# Substitutions in a minibinder against a HipA subdomain protein

A phenylalanine on a helix is the only aromatic residue at this site on the target, a HipA N-terminal subdomain 1 domain-containing protein from Bacteria candidate phyla. The binder is a 69-residue minibinder. All structures and outcomes here come from computed predictions, not from measurements.

Target sequence: MNTLHYKVIYRNGDKIPVEIANFYRDDNGNFVFEYKEQPKYEFPGFDASIKKYKNDHLWEQISFRVPNNIRNQFPNVPPEELLKETGGKLVTDHFEFQFVESV

Starting binder sequence: QPPGVDSWEELEKALREAQKEYPKLSDKMIEEARKIFEEQGGKNVQAVYVDKTGKLYLMEKDFDFVIRQ

In silico complex, binder last:
């Protein structure tokens, strides 16, 4: 739980994937969504003019990316952990959450 | 708050592209997805997820239709 960190990736077909943000927990356990400098793409619900978002609970724009069926299958696993398995990928957009592994 | 799917034509295009990555996503599954999309009026389907085995999730606000081979 304390080492949660994802790169937020825009991937469109054969084009080079673009990292647009980091999604992680800070030292206080808050969720943080932080754009990289001059992000090329805007993640839905997160205005790119705002560099850093912080919240004490997971944003719906992120948790929605894990299907209800999968969340219900693993009710004791929080949705932000399920992103590790699903990648948060949808057929209907180009965003992906890529887990940053600890060494 | 995710945006809904604008049309079946748009969703079908995305599903055909996904077939390249997930060959187990069959033409029959896409046809079943079309029937569900039309029954739901289109706008109720907010997003679609395909897992690594090719299983298809038509995602609505509070539940999913799950389609498998």
């Amino acid at each position: 739980m304390n080492t949660l960190h994802y790169k937020v990736i825009y991937r469109n077909g054969d084009k080079i994937p673009v990292e647009i943000a980091n999604f992680y927990r800070d030292d206080n356990g808050n969720f943080v969504f932080e754009y990289k400098e001059q992000p090329k793409y805007e993640f839905p619900g997160f205005d790119a003019s705002i560099k850093k978002y912080k919240n004490d609970h997971l944003w719906e724009q992120i948790s929605f990316r894990v299907p209800n069926n999968i969340r219900n299958q693993f009710p004791n696993v929080p949705p932000e952990e399920l992103l590790k398995e699903t990648g948060g990928k949808l057929v209907t957009d180009h965003f992906e959450f890529q887990f940053v592994e600890s060494v | 708050q995710p945006p809904g799917v604008d049309s079946w034509e748009e969703l079908e295009k995305a599903l055909r592209e996904a077939q390249k990555e997930y060959p187990k996503l069959s033409d029959k599954m896409i046809e079943e997805a079309r029937k569900i999309f039309e029954e739901q009026g289109g706008k109720n389907v907010q997003a679609v997820y395909v897992d690594k085995t090719g299983k298809l999730y038509l995602m609505e606000k509070d539940f999913d239709f799950v389609i498998r081979q």

Each trial alters the working design, the best binder so far, and is compared with it. Substituted residues always belong to the binder.

1. Tyr49 rests against target Pro67, Ile70 and Thr86, and Met59 against target Phe64, Arg65, Pro67 and Leu90. Is predicted binding worse or better with tyrosine 49 to tryptophan and methionine 59 to aspartate? Much worse. No reliable bound structure emerges. Added bulk or charge may disturb this largely nonpolar patch, but the two effects are not separated.

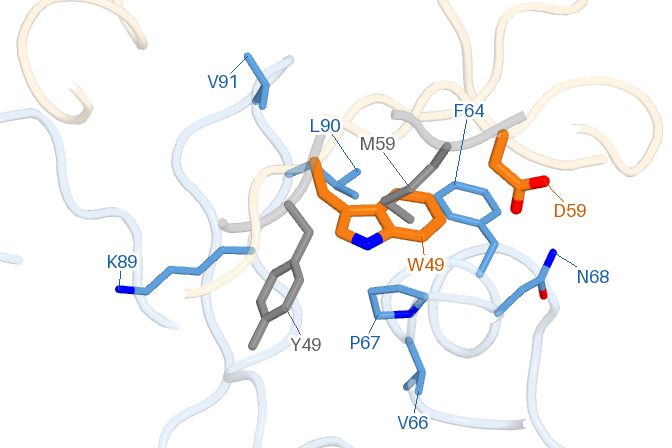
Tyrosine 49 to tryptophan and methionine 59 to aspartate, with old side chains gray, new ones orange, and target residues including Phe64, Pro67 and Leu90 blue. Each close-up shows one of several predicted models, with close polar atoms joined by dashes; some don't hold up in repeat predictions, and the text doesn't count them.

2. Ala14 touches target Val91, Tyr57 lies on target Pro67, Asn69 and Ile70, and the Lys61 backbone hydrogen-bonds to target Asn68. Judge the variant with alanine 14 to valine, tyrosine 57 to glutamine and lysine 61 to histidine: does predicted binding drop? Yes, sharply. The binder's placement becomes uncertain. Losing the tyrosine's broad ring is one plausible cause.

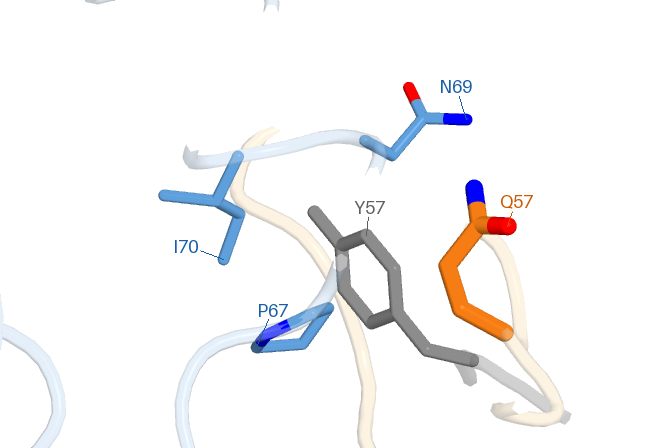
Tyrosine 57 to glutamine, overlaid on the earlier pose beside target Pro67, Asn69 and Ile70.

3. Ala47 meets target Phe64 and Leu90, Tyr57 covers the patch around target Pro67, and Asp64 hydrogen-bonds to the backbone of target Asn68 and Asn69. What happens to modelled binding with alanine 47 to threonine, tyrosine 57 to aspartate and aspartate 64 to glutamate? It gets far weaker. No dependable contacts emerge. Removing the ring could cost packing, and the longer glutamate could misplace hydrogen bonds.

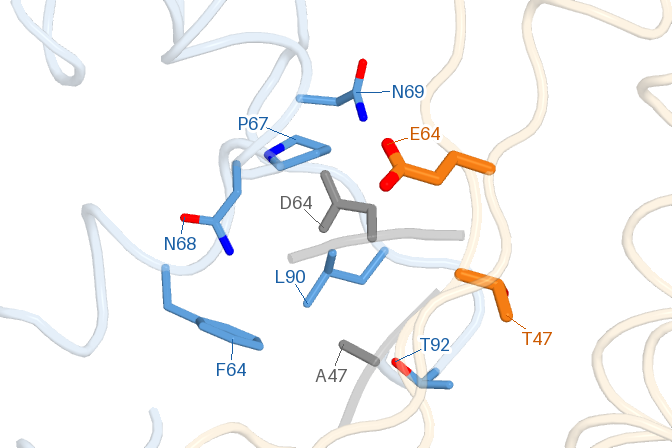
Aspartate 64 to glutamate and alanine 47 to threonine, overlaid on the earlier pose near target Phe64, Asn68, Asn69 and Leu90.

4. Met59 sits among target Phe64, Arg65, Pro67 and Leu90. What's the verdict on methionine 59 to aspartate alone? Unfavorable: much weaker predicted binding. The complex is poorly defined. In this background, a short, charged side chain probably cannot replace methionine's nonpolar packing.

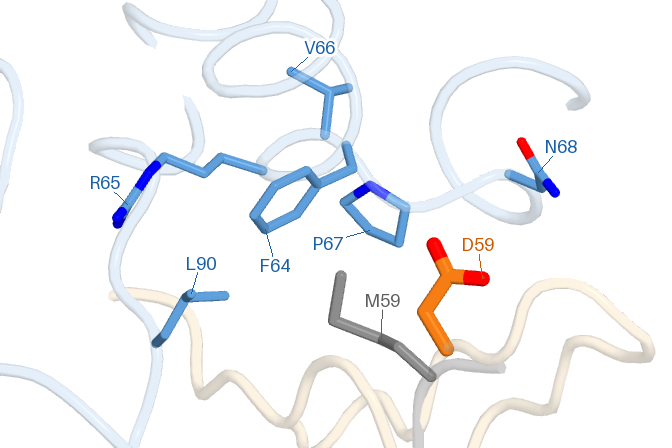
Methionine 59 to aspartate near target Phe64, Arg65, Pro67 and Leu90.

5. Leu11 grazes target Thr92, Ala47 contacts target Phe64 and Leu90, and Tyr49 contacts target Pro67, Ile70 and Thr86. Briefly, what do leucine 11 to lysine, alanine 47 to leucine and tyrosine 49 to alanine do to predicted binding? They impair it severely. The binder finds no convincing position. Crowding at 47 or a gap at 49 could contribute.

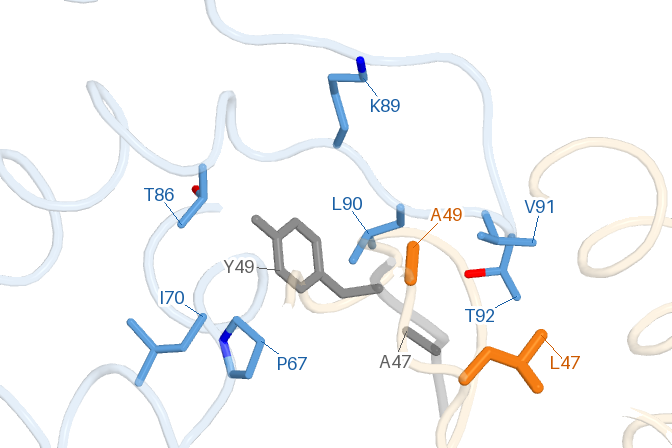
Tyrosine 49 to alanine and alanine 47 to leucine, overlaid on the earlier pose near target Pro67, Ile70 and Leu90.

6. Leu11 brushes target Thr92, and Glu21, on the same first helix, forms a salt bridge with target Lys89. Is predicted binding preserved with leucine 11 to phenylalanine and glutamate 21 to aspartate? No, it's greatly reduced. The interface is unresolved. Aspartate may fall short of the lysine, or phenylalanine may disturb the helix's packing.

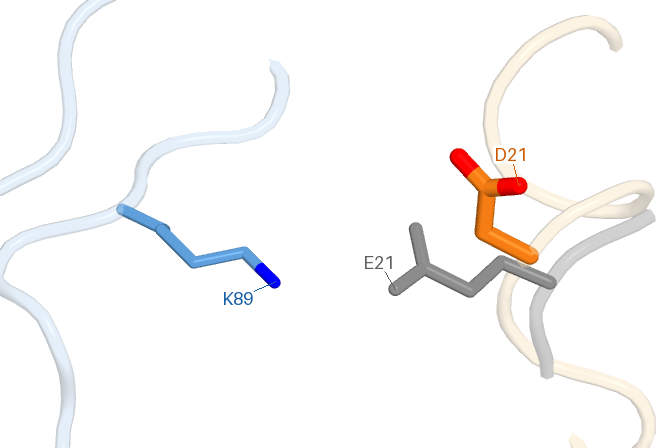
Glutamate 21 to aspartate, overlaid on the earlier pose beside target Lys89.

7. Ala18 just reaches target Val91, loop residue Ser26 has no lasting target contact, and Met59 lies against the patch around target Phe64. Is predicted binding worse or better with alanine 18 to phenylalanine, serine 26 to threonine and methionine 59 to aspartate? Better, and all three enter the working design. From the first helix, Phe18 presses on target Lys89 and Val91. Asp59 touches target Pro67 and Asn68, hydrogen-bonding to the latter's backbone. The binder shifts: its Ala14 gains target Thr92, its Leu15 gains target Val91, and its Ala47 leaves target Phe64 and Leu90. Binder Glu21 trades its salt bridge for a hydrogen bond to the target Gly13 backbone. Since Asp59 alone is harmful, one or both companions compensate, most plausibly Phe18 through its new packing.

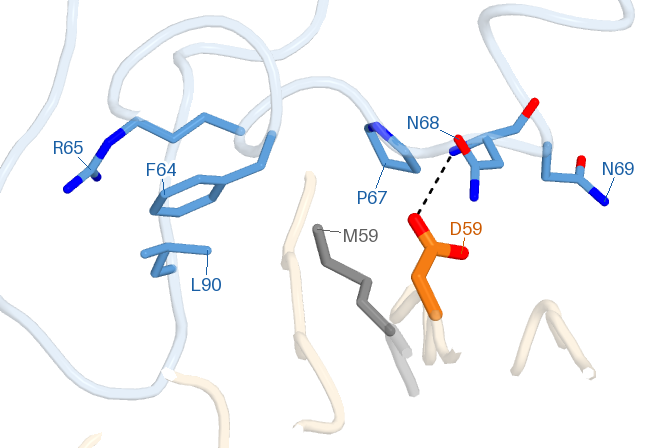
Methionine 59 to aspartate near target Phe64, Pro67 and Asn68.

8. Gln1 skims target Glu60, Tyr22 leans on target Lys89, and Asp59 bonds to the target Asn68 backbone. Judge the variant with glutamine 1 to histidine, tyrosine 22 to glutamine and aspartate 59 to serine: does computed binding drop? Yes, steeply. No trustworthy arrangement remains. Serine may be too short to keep the hydrogen bond, though its effect is not isolated.

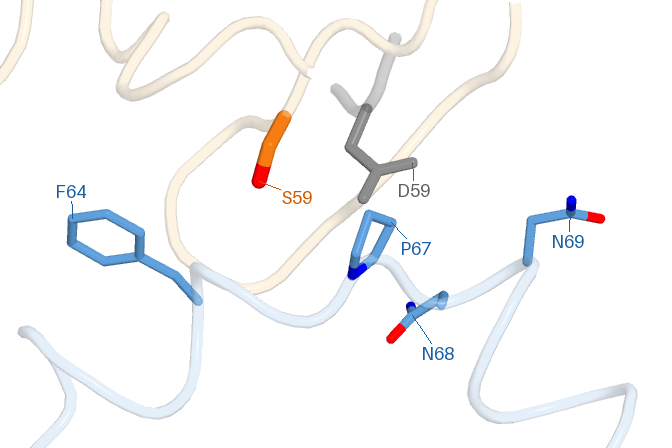
Aspartate 59 to serine near target Pro67, Asn68 and Asn69.

9. Glu21 hydrogen-bonds to the target Gly13 backbone, and Tyr49 now pairs backbone to backbone with target Lys89. What happens to predicted binding if we go with glutamate 21 to leucine and tyrosine 49 to tryptophan? It gets much weaker. The new contacts are uncertain. Leucine's side chain cannot hydrogen-bond, which offers one explanation.

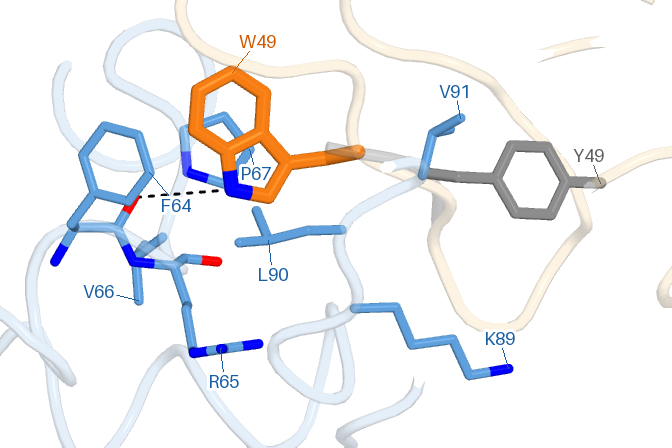
Tyrosine 49 to tryptophan near target Pro67, Lys89 and Val91.

10. Leu15 nestles against target Val91, which binder Leu56 only grazes, and Glu21 bonds to target Gly13. What's the verdict on leucine 15 to isoleucine, glutamate 21 to aspartate and leucine 56 to arginine? Unfavorable: far weaker expected binding. The binder cannot be placed reliably. A charge near the valine, a shorter acid or altered helix packing could each be responsible.

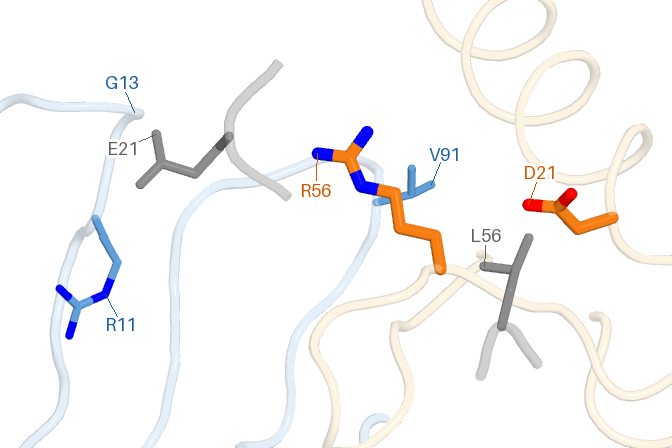
Leucine 56 to arginine and glutamate 21 to aspartate near target Arg11, Gly13 and Val91.

11. Glu21 touches target Gly13 and hydrogen-bonds to its backbone. Briefly: glutamate 21 to leucine and predicted binding? It impairs it badly. This substitution alone leaves the complex ill defined, suggesting that a polar contact with this target loop helps anchor the binder.

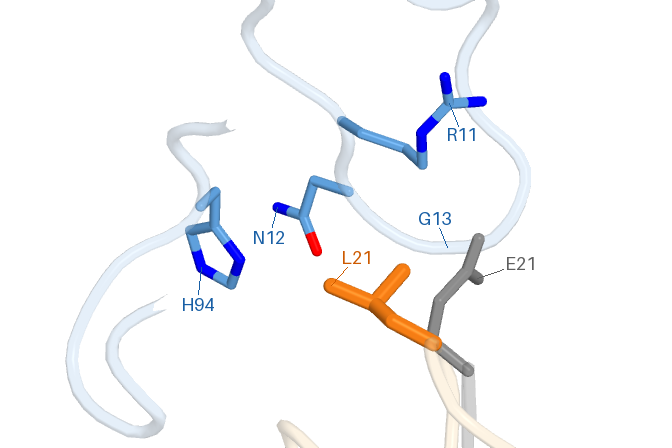
Glutamate 21 to leucine, overlaid on the earlier pose near target Arg11, Asn12 and Gly13.

12. Glu21 holds target Gly13, while Glu38, on the second helix, has no consistent target partner. Is modelled binding preserved with glutamate 21 to leucine and glutamate 38 to aspartate? No, it's heavily reduced. No clear interface forms. Leu21 is already enough for such a loss, so this says little about Asp38.

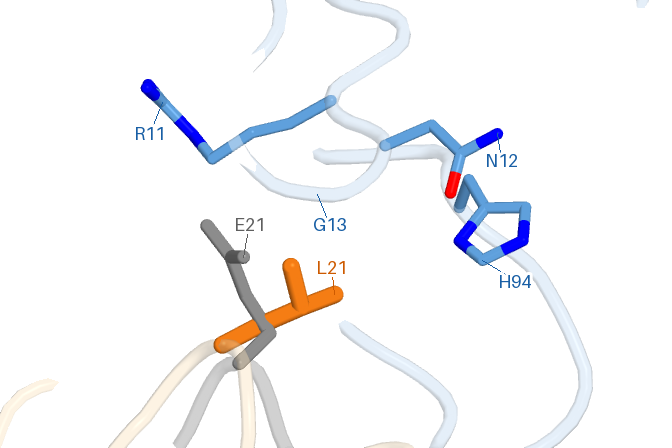
Glutamate 21 to leucine near target Arg11, Gly13 and His94.

13. Glu38 makes no regular target contact, and Tyr49 shares a backbone hydrogen bond with target Lys89. Is predicted binding worse or better with glutamate 38 to aspartate and tyrosine 49 to tryptophan? Far worse. The bound geometry is doubtful, and the earlier contacts do not explain why.

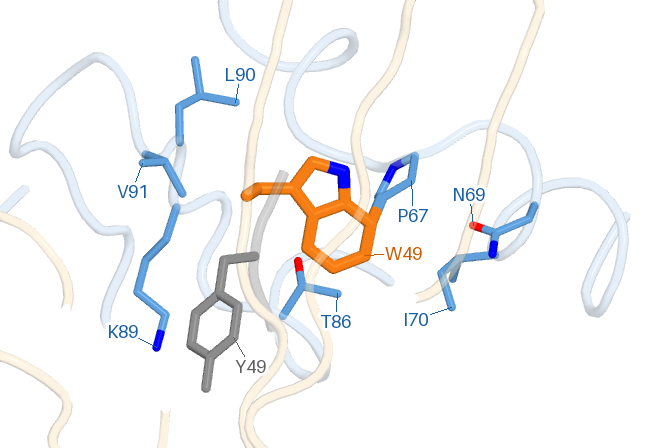
Tyrosine 49 to tryptophan near target Ile70, Thr86 and Lys89.

14. Glu21 bonds to target Gly13, and Tyr22 rests on target Lys89. Judge the variant with glutamate 21 to tyrosine and tyrosine 22 to isoleucine: does expected binding drop? Yes, a long way. No credible complex results. Losing the acid at 21 is a likely cause, as with leucine there, but Ile22 may contribute.

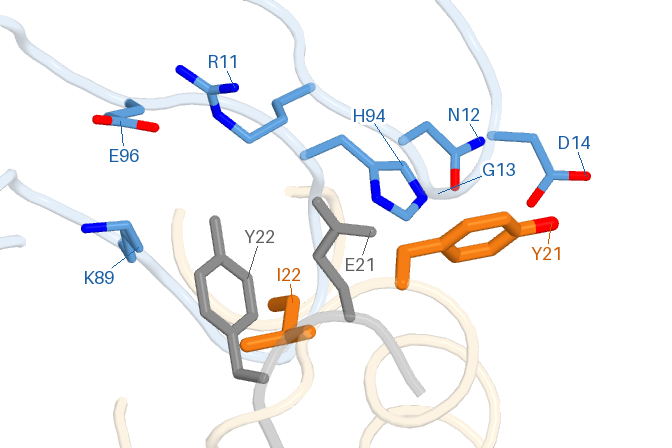
Tyrosine 22 to isoleucine and glutamate 21 to tyrosine, overlaid on the earlier pose near target Arg11, Gly13 and Lys89.

15. Tyr49, on the first strand, pairs its backbone with that of target Lys89. What happens to predicted binding with tyrosine 49 to tryptophan alone? It improves, and Trp49 joins the working design. The same hydrogen bond persists, so the contacts leave the gain unexplained. Trial 13 differs only by Asp38, which therefore accounts for that loss, perhaps because aspartate suits a helix less well than glutamate.

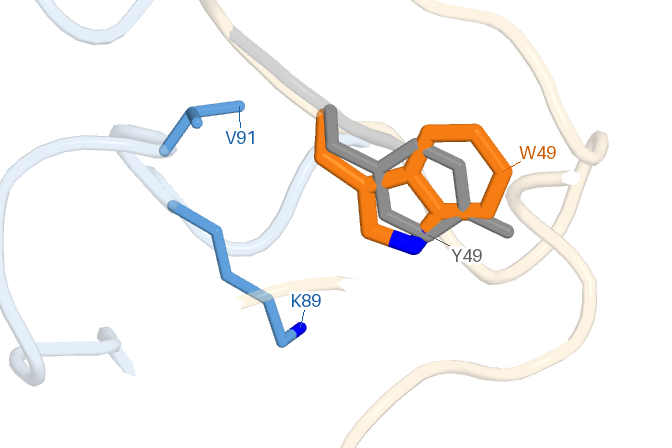
Tyrosine 49 to tryptophan beside target Lys89 and Val91.

16. Phe18 lies against target Lys89 and Val91. What's the verdict on phenylalanine 18 to histidine? Unfavorable: much weaker computed binding. The binder has no settled placement. A smaller, more polar ring probably makes a poorer partner for valine and the hydrocarbon stem of lysine.

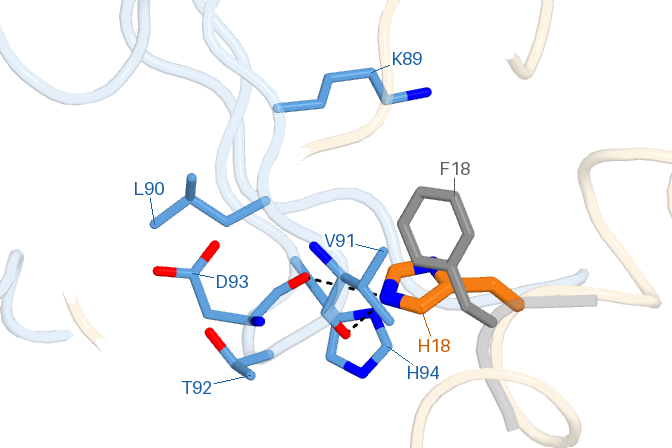
Phenylalanine 18 to histidine near target Lys89, Val91 and His94.

17. Leu15 contacts target Val91, Asp51 lightly meets target Lys89, and Lys52 forms a salt bridge with target Glu85. Briefly, what do leucine 15 to valine, aspartate 51 to serine and lysine 52 to tyrosine do to predicted binding? They impair it greatly. No contacts can be assigned with confidence. Removing two complementary loop charges may matter, as may valine's shorter reach.

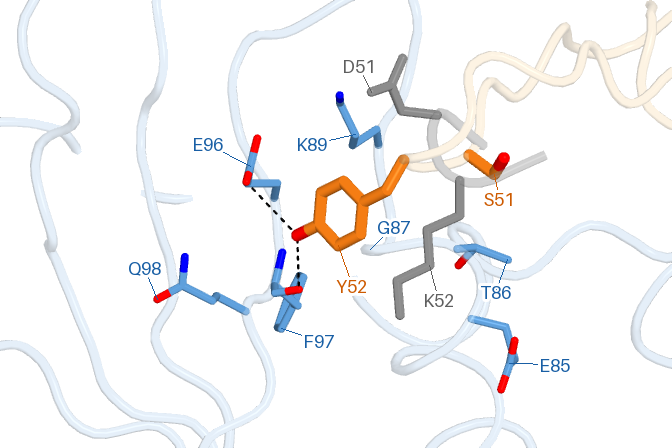
Lysine 52 to tyrosine and aspartate 51 to serine near target Glu85, Lys89 and Glu96.

18. Glu21 now touches target Arg11, Gln46 brushes target Phe64 and Leu90, and Tyr57 covers target Pro67, Asn69 and Ile70. Is predicted binding preserved with glutamate 21 to methionine, glutamine 46 to glutamate and tyrosine 57 to phenylalanine? No, it's sharply reduced. The binding mode is unclear. Possible causes are the lost acid beside arginine, the new charge beside nonpolar residues and the missing hydroxyl.

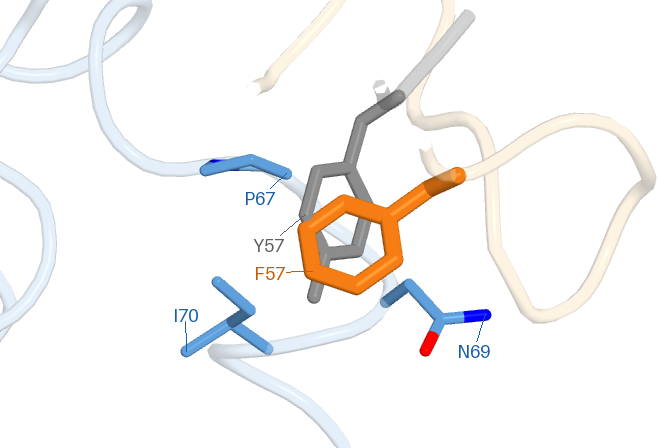
Tyrosine 57 to phenylalanine, overlaid on the earlier pose beside target Pro67, Asn69 and Ile70.

19. Tyr22 leans on target Lys89, while Glu60, in another loop, has no stable target contact. Is predicted binding worse or better with tyrosine 22 to glutamate and glutamate 60 to serine? Better, and both are kept. Neither new residue holds a target contact, but binder Glu21 gains a salt bridge with target Arg11, and binder Asp51 settles against target Lys89 to form another. The benefit seems indirect: removing the ring may free the lysine for Asp51, although neither substitution is tested alone.

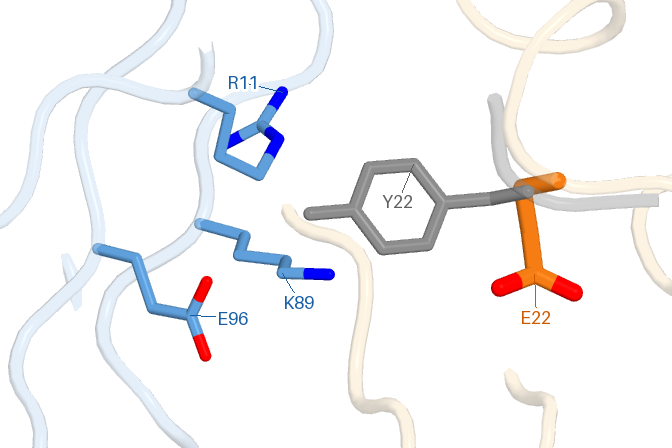
Tyrosine 22 to glutamate near target Arg11, Lys89 and Glu96.

The design from trial 19 is the best overall, with predicted binding far better than at the start and a confidently modelled interface. It carries Phe18, Glu22, Thr26, Trp49, Asp59 and Ser60.

Final binder sequence: QPPGVDSWEELEKALREFQKEEPKLTDKMIEEARKIFEEQGGKNVQAVWVDKTGKLYLDSKDFDFVIRQ

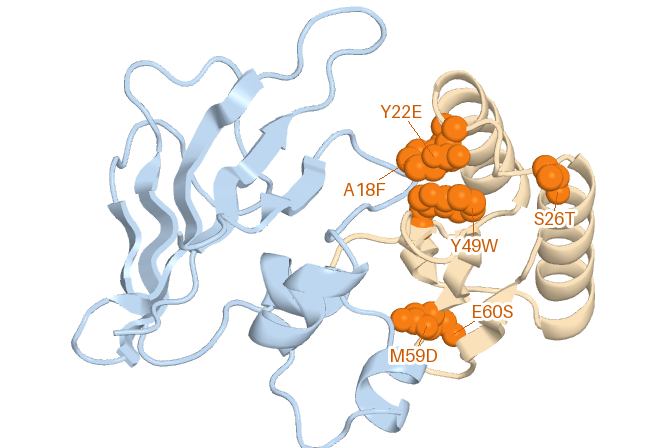
The whole final complex, with the target pale blue, the binder pale orange and side chains that differ from the start as orange spheres.

The predictions favor nonpolar cover for target Val91, supplied by binder Ala14, Leu15 and Phe18. Alongside it, binder Ala47 and Trp49 make backbone hydrogen bonds with target Val91 and Lys89, and tryptophan is preferred to tyrosine at 49. Binder Tyr57 lays an aromatic ring over target Pro67, Asn69 and Ile70, though it is never varied alone.

Around this center, the favored design matches polar groups. Binder Glu21 pairs with target Arg11, binder Asp51 with target Lys89, and binder Lys52 with target Glu85. The binder's short acids Asp59 and Asp64 hydrogen-bond to target Asn68.

The clearest things to avoid in the binder, by these predictions, are histidine at 18, leucine at 21 and aspartate at 38, even though 38 has no regular target contact. Every variant that replaces Glu21 fares poorly, so glutamate is the safest choice there. Aspartate at 59 depends on context: it is disfavored alone and accepted when Phe18 and Thr26 accompany it.